A binder for this site has a mixed chemical problem to solve. Acidic and basic side chains lie beside aromatic rings, aliphatic patches and glycine-rich loops, so any nonpolar surface it covers has a polar neighbor to accommodate. The target is an RlpA-like double-psi beta-barrel domain-containing protein from Mycena albidolilacea, and the sequence used may be one domain of it.

Target sequence: MVQTILAASFYDPNGGTGACGSVLQNSDFIVALGEDTWANGAHCGATVPVTYNGHSISVTVADRCPGCNSLHGAHSIDLSRGAISALDSNYENDGIITVQWTLP

The starting design, a helical minibinder of 89 residues: NSEEKRKEKEKLIVKQLQILRSFFKENGVDDKIEEEDIYELIEAAVNNDADKIEEKVAEVSEELGLPPEVERDLRHMLRMFMNLIKPLQ

Predicted structure:
């Protein structure tokens, strides 16, 4: 898969059950996939590197983000608070960041 | 600057209204949802009021008979929108 530059927002799962079936905490390193990449859960459990300004982390696909593509554009994702805070110390003020990633 | 942030904020609110209207239509409840409920959902997010979001999402979901997965989607959209709008205020 070719690396894609895309918008990443963030959210708090707050102990809810994600669309892949697992209970998700705000500190988990997980990602919610936008509408165009969700593929009916085909990617659940995949571990994917995400890069922001030369910093890389690994996140697990654990959820879906309804409205992501409509609000932020193609291939967009929603990172857990734990994940985005590890990429961008200013994430609260940025709201949305541009990352590189390859879908599994 | 404040004017640029205000304009971007207004643009996002209009987008979110459209997204929510489409969401309710796709879930077959657009003839039941009150326009005021949509505005109240957005207002809670704009006010950065996570407790109010939860309260309104639960209320709307009960009134419309939304399945749990659809209610989760609604909650996710509003909480994400709240995080996006916050730095523009």
């Amino acid at each position: 898969m070719v690396q894609t530059i895309l918008a990443a927002s963030f959210y708090d799962p707050n102990g809810g059950t994600g669309a892949c079936g697992s209970v998700l905490q705000n500190s988990d390193f997980i990602v919610a996939l936008g509408e165009d990449t969700w593929a009916n859960g085909a990617h659940c459990g995949a571990t994917v590197p995400v890069t922001y300004n030369g910093h890389s982390i690994s996140v697990t696909v654990a959820d879906r983000c309804p409205g992501c593509n409509s609000l932020h554009g193609a291939h967009s994702i929603d990172l857990s608070r734990g994940a985005i805070s590890a990429l961008d110390s200013n994430y609260e003020n940025d709201g949305i960041i541009t990352v590189q990633w390859t879908l599994p | 600057n404040s004017e640029e942030k205000r304009k971007e904020k207004e643009k996002l609110i209009v987008k979110q209204l459209q997204i929510l209207r489409s969401f309710f239509k796709e879930n077959g409840v657009d003839d039941k949802i009150e326009e005021e409920d949509i505005y109240e959902l957005i207002e809670a997010a704009v006010n950065n009021d996570a407790d109010k979001i939860e309260e309104k999402v639960a209320e709307v979901s009960e009134e419309l008979g939304l399945p749990p997965e659809v209610e989760r989607d609604l909650r996710h959209m509003l909480r994400m929108f709240m995080n996006l709008i916050k730095p523009l205020q």

All structures and outcomes here come from computation, not from experiment.

The binder meets the target mainly through helix 4, with help from helix 1. Each step makes substitutions in the working design, the best binder so far.

Step 1 is H76W+P87F, both in helix 4. Binder H76 lies against target Y11, C65 and P66 and hydrogen bonds to target D78, while binder P87 touches target N93. Should this variant bind worse than the starting design?

Result: Yes, it is predicted to bind worse. W76 keeps the hydrogen bond and both new rings reach more of the target, but binder M80 shifts off target S9 and D78, and binder N83 loses its hydrogen bond to the target F10 backbone. The added bulk may unseat the helix.

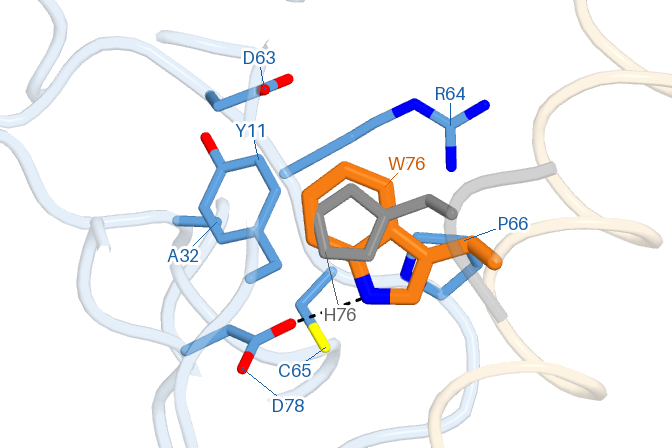
H76W beside target Y11, P66 and D78, with the old side chain gray, the new one orange and target residues blue. Only one of the repeated predictions is pictured each time, with dashes for its possible hydrogen bonds; the discussion ignores those that don't recur across predictions.

Step 2 is K15R+H76K+R79Q. Binder K15, in helix 1, hydrogen bonds to the backbone of target L71. Binder H76 bonds to target D78, and binder R79 grazes target D12 and N14. Is affinity expected to increase?

Result: No, a large decrease is expected, and no reliable binding geometry emerges. Lysine might seem a natural partner for aspartate, but it lacks histidine's flat ring. That is a possible cause, though the substitutions cannot be separated.

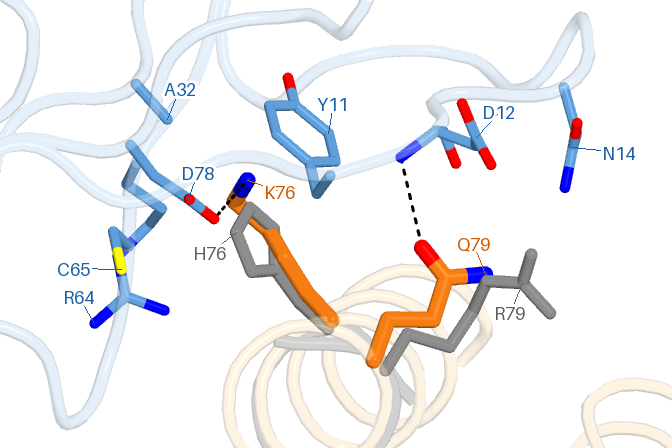
H76K and R79Q near target Y11, D12, N14 and D78.

Step 3, H76V+N83W, replaces the same histidine along with binder N83, which rests on target F10 and bonds to its backbone. Is this predicted to be a stronger binder?

Result: No, a far weaker one, with no dependable placement on the target. Valine cannot hydrogen bond and tryptophan is much bulkier than asparagine, so both polar anchors are probably lost.

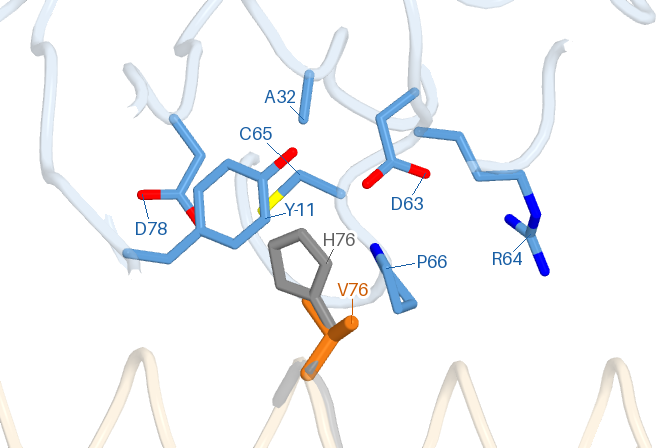
H76V laid onto the earlier design's pose, among target Y11, P66 and D78.

Step 4 is H76K+L84G, changing the partner of target D78 and a helix 4 leucine that covers target L71, H72 and I96. Should binding suffer?

Result: Yes, predicted binding is far worse, and the arrangement of the complex is uncertain. H76K is shared with step 2, which makes it a suspect, although glycine also removes a nonpolar side chain.

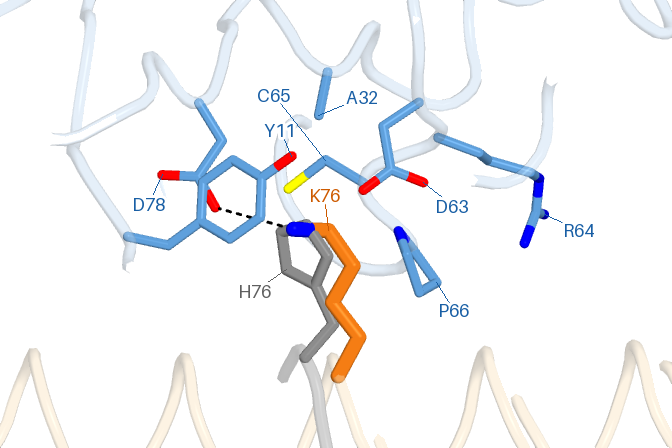
H76K with target Y11, C65, P66 and D78.

Step 5 is D73Y+N83F. Binder D73 forms a salt bridge with target R64 and touches target P66, while binder N83 holds the target F10 backbone. Should we expect higher affinity?

Result: No, much lower affinity is expected, without a trustworthy bound structure. Tyrosine has no charge for the salt bridge and phenylalanine has no polar group for the hydrogen bond, so either could be responsible.

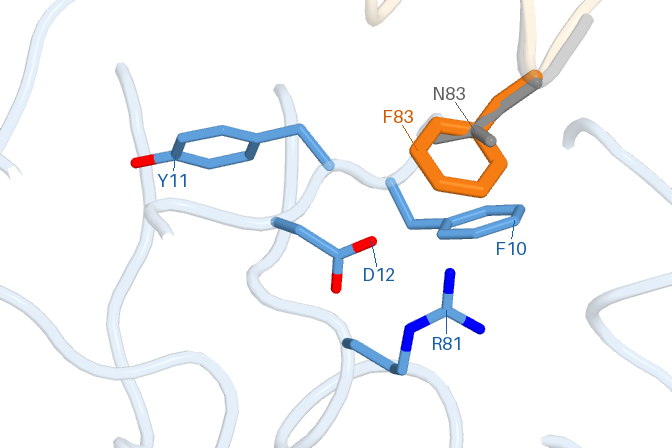
N83F superimposed on the earlier design's pose, near target F10, Y11 and D12.

Step 6 is M77R+L84Q. Binder M77 leans on target P66, and binder L84 on target L71, H72 and I96. Does this make a stronger binder in the prediction?

Result: No, it is predicted to be far weaker, and its position is unresolved. Polar groups may be costly to bury against these largely nonpolar patches.

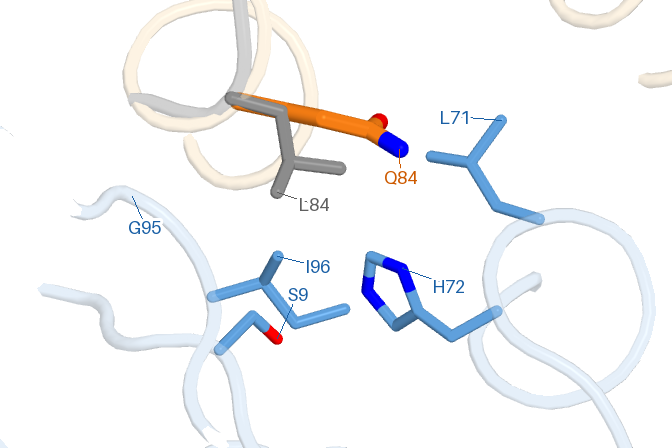
L84Q laid onto the earlier design's pose, beside target L71, H72 and I96.

Step 7, H76I+M80Y, changes both binder residues that meet target D78. The methionine also contacts target S9, C65, C68 and H72. Should the variant bind worse?

Result: Yes, far worse by prediction, with no credible complex to inspect. Isoleucine gives up the hydrogen bond, and tyrosine may be too rigid and large for the methionine's space.

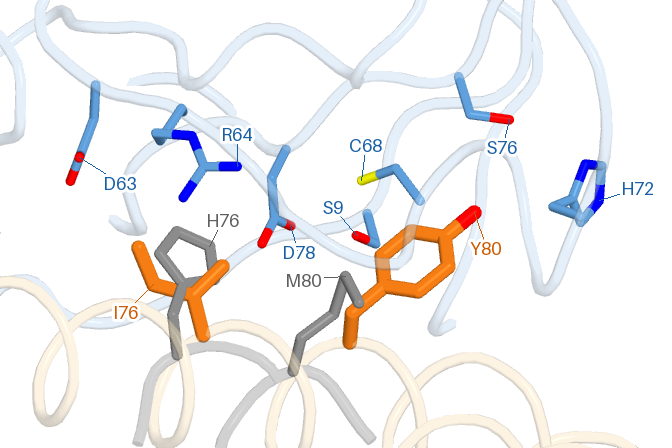
M80Y and H76I near target S9, C68, H72 and D78.

Step 8 is I19L+R72Y. Binder I19, in helix 1, sits against target S70 and L71, while binder R72, in helix 4, only brushes target T17 and A19. Is an increase in affinity expected?

Result: Yes, an increase is expected, and both substitutions enter the working design. Y72 lies on target G16, G18 and D63 and hydrogen bonds to that aspartate, while L19 touches target G67 and L71. Glycines leave backbone open to a flat ring, which plausibly helps, though the leucine may contribute too.

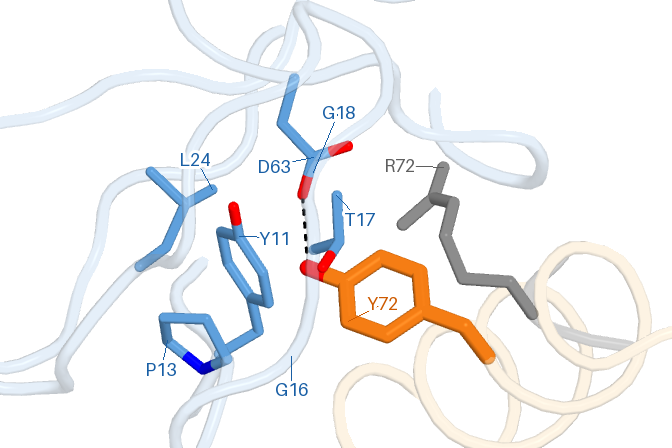
R72Y beside target G16, T17, G18 and D63.

Step 9 is H76A+M77F. Both old residues touch target P66, and the histidine bonds to target D78. Is the variant modelled as stronger than the new working design?

Result: No, it is modelled as far weaker and cannot be placed reliably. Alanine removes both ring and hydrogen bond, which fits the earlier losses at this position, but phenylalanine could also crowd the proline.

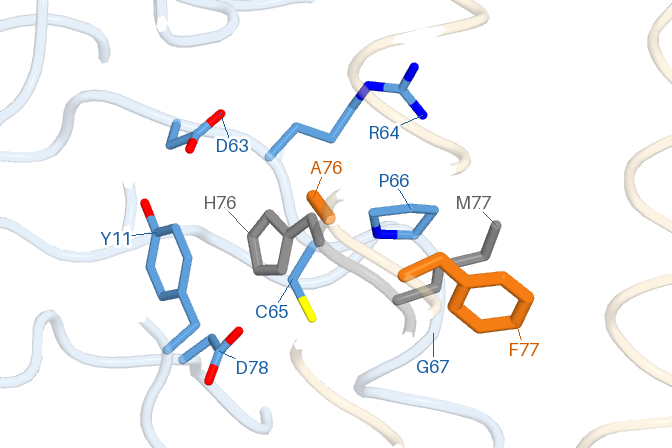
H76A and M77F with target Y11, P66, G67 and D78.

Step 10 is R79Q+L84M. In the working design, binder R79 forms a salt bridge with target D12, and binder L84 still covers target L71, H72 and I96. Should this pair weaken binding?

Result: No, predicted binding improves, and both are kept. Q79 rests on target D12 and bonds to its backbone, while M84 retains the leucine's partners. Binder R75 gains its own bond to that backbone and a contact with target N14. Backbone bonds may suit this loop better than the salt bridge does. R79Q was also part of step 2, a reminder that a losing combination does not condemn each member.

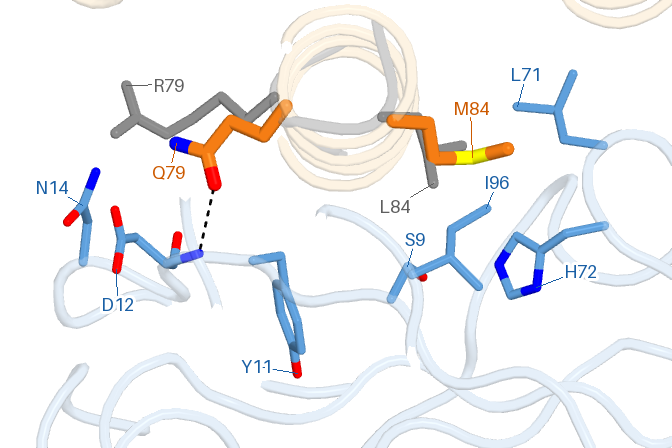
L84M and R79Q near target D12, L71, H72 and I96.

Step 11, Q79Y+N83H, replaces the amides that bond to the backbone of target D12 and F10, respectively. Is affinity expected to rise?

Result: No, little change is expected, so the working design stays. The rings keep touching those residues, but both backbone bonds disappear, as does the one from binder R75 to target D12. A new hydrogen bond from H83 to target D12 may compensate.

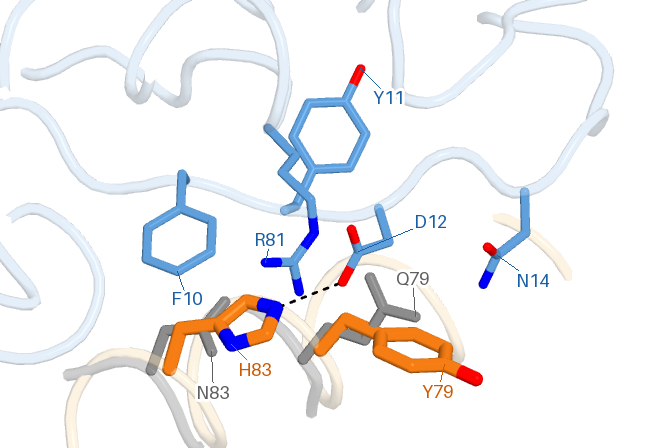
N83H and Q79Y beside target F10, Y11 and D12.

Step 12 is E54I+N83R+P87I. Binder E54, in helix 3, skims target N14. Binder N83 bonds to target F10, and binder P87 lies on target N93, D94 and G95. Is a stronger binder predicted?

Result: No, a far weaker one. R83 loses the backbone bond and brings its positive charge close to target R81, a likely source of repulsion. I87 moves to target I96, I54 remains peripheral, and binder R75 loses its hold on target D12 and N14.

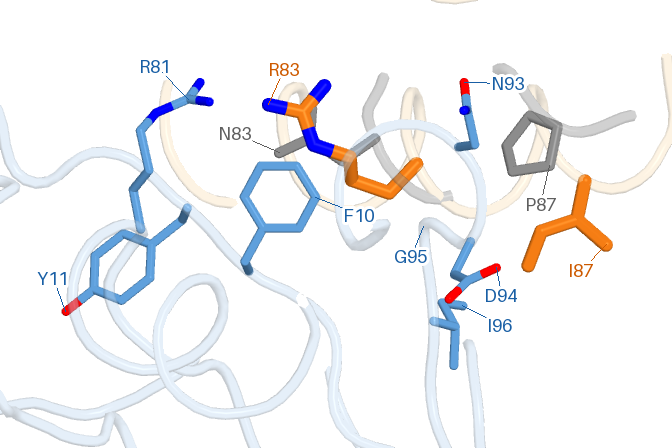
P87I and N83R with target F10, R81, N93 and I96.

Step 13 is Y72W+R75K. Binder Y72 covers target G16 and G18 and bonds to target D63, while binder R75 bonds to the backbone of target D12 and P13. Should these conservative swaps bind worse?

Result: Yes, worse binding is predicted. W72 keeps a bond to target D63 and adds target P13 and T17, but K75 makes no lasting contact. Lysine probably cannot bridge backbone carbonyls as arginine's broad guanidinium group does.

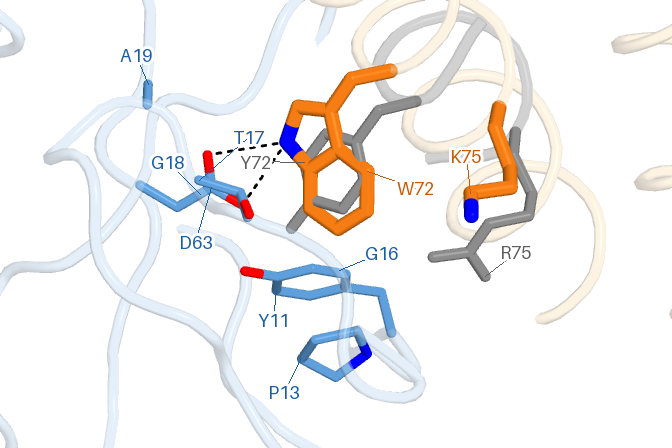
Y72W and R75K near target P13, G16, G18 and D63.

Step 14 is L19K+E54D+K86I. Binder L19 touches target G67 and L71, binder E54 hardly reaches target N14, and binder K86, in helix 4, has a salt bridge with target E92. Is a gain in affinity expected?

Result: No, a large loss is expected. K19 trades its packing for a salt bridge with target E35, while I86 trades a salt bridge for contact with target N93 and G95. D54 stays marginal. The new interactions apparently do not repay the old ones.

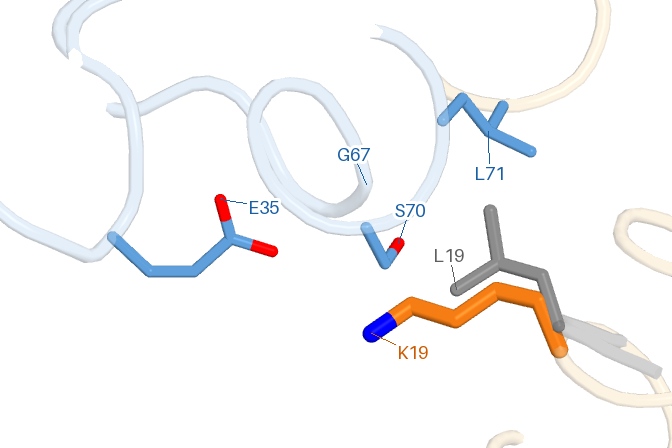
L19K with target E35, G67, S70 and L71.

Step 15 is N47D+M80L+M84G. Binder N47, in helix 2, has no persistent target contact. Binder M80 meets target S9, C65, G67, C68 and D78, and binder M84 covers target L71, H72 and I96. Is this computed to be a stronger binder?

Result: Yes, it is computed to be stronger, and all three carry forward. L80 keeps target C65, G67 and C68 and takes up target L71 and H72, while G84 scarcely touches anything. Binder F81 also reaches target L71, binder Q79 reaches target Y11, and D47 stays out of contact. Smaller side chains may let the helix settle more snugly, though none can be credited alone. Glycine is tolerated here, which adds to the suspicion of H76K in step 4.

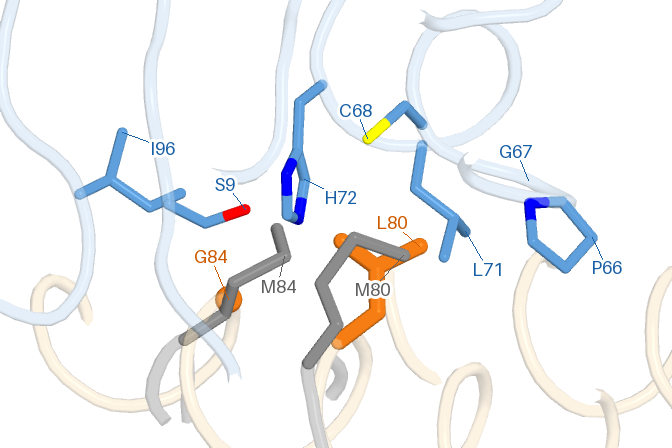
M80L and M84G beside target G67, C68, L71 and H72.

Step 16 is M77I+K86R. Binder M77 touches target P66, and binder K86 holds target E92 through both a salt bridge and a backbone hydrogen bond. Should binding be worse?

Result: Yes, it is predicted to be far worse. I77 still meets the proline. R86 keeps the backbone bond and lies on target F10, D94 and G95, but the salt bridge is gone. Binder L12 also leaves target L71, and binder R75 leaves target D12 and N14, suggesting a wider shift.

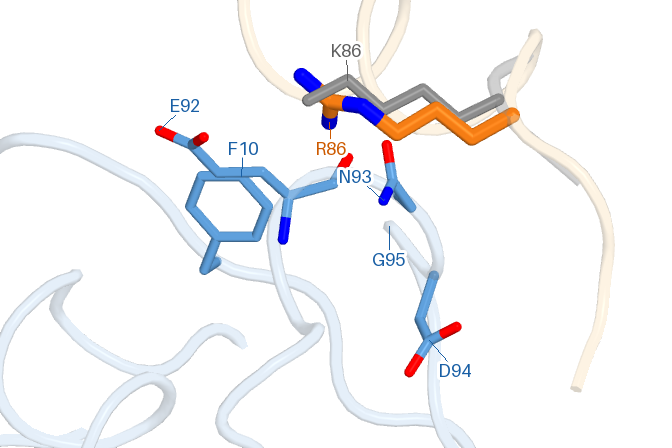
K86R near target F10, E92, D94 and G95.

Step 17 is Y72W+Q79M+L80I. Binder Y72 bonds to target D63, binder Q79 bonds to the target D12 backbone, and binder L80 nestles among target C65, G67, C68, L71 and H72. Is affinity expected to increase?

Result: No, a large decrease is expected. W72 and I80 keep their predecessors' partners, but M79 loses the backbone bond and only grazes target Y11, and binder F81 leaves target L71. The missing amide is a plausible cause, as is a beta-branched residue in the helix.

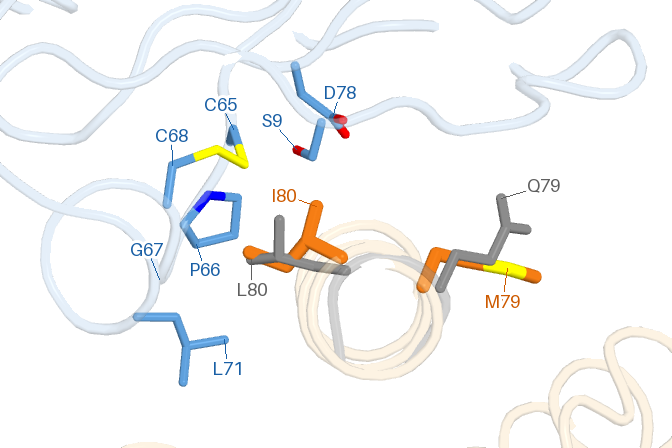
L80I and Q79M with target C65, C68, L71 and D78.

The best design overall comes from step 15 and is predicted to bind far better than the start, with a confidently modelled interface. Relative to the start, it carries I19L+N47D+R72Y+R79Q+M80L+L84G.

Final sequence: NSEEKRKEKEKLIVKQLQLLRSFFKENGVDDKIEEEDIYELIEAAVDNDADKIEEKVAEVSEELGLPPEVEYDLRHMLQLFMNGIKPLQ

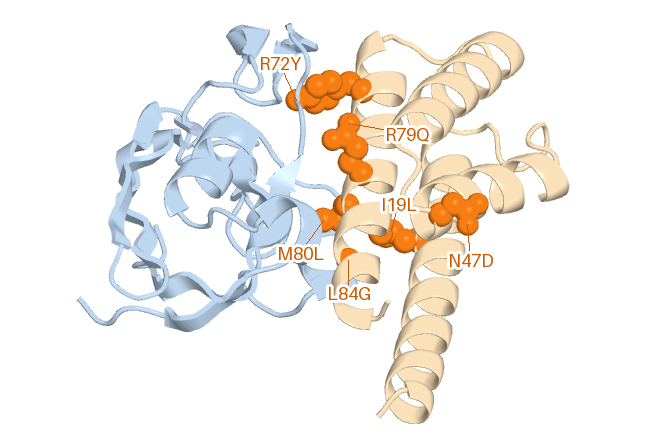
The final complex, with the target pale blue, the binder pale orange and side chains that differ from the start as orange spheres.

For this target, the predictions favor a helix that pairs compact packing with well-placed hydrogen bonds. At its center, binder H76 offers a small polar ring to target Y11 and D78, and every variant replacing it fares worse, though always alongside other substitutions. Around it, they favor tyrosine at binder position 72 for the glycine-rich stretch and target D63, and binder R75, Q79 and N83 for the backbone of target F10 and D12. Tyrosine at 79 with histidine at 83 does about as well. Binder D73 and K86 supply the opposite charges for target R64 and E92.

The patch around target P66 and L71 is best served by moderate nonpolar side chains at binder positions 19, 77 and 80, assisted by binder F81. With leucine at 80, binder position 84 can be as small as glycine. The predictions argue against putting charge on that patch, placing a positive side chain near target R81, or adding bulk merely to touch more surface. Even swaps between lysine and arginine deserve caution, since keeping the charge need not keep the interaction.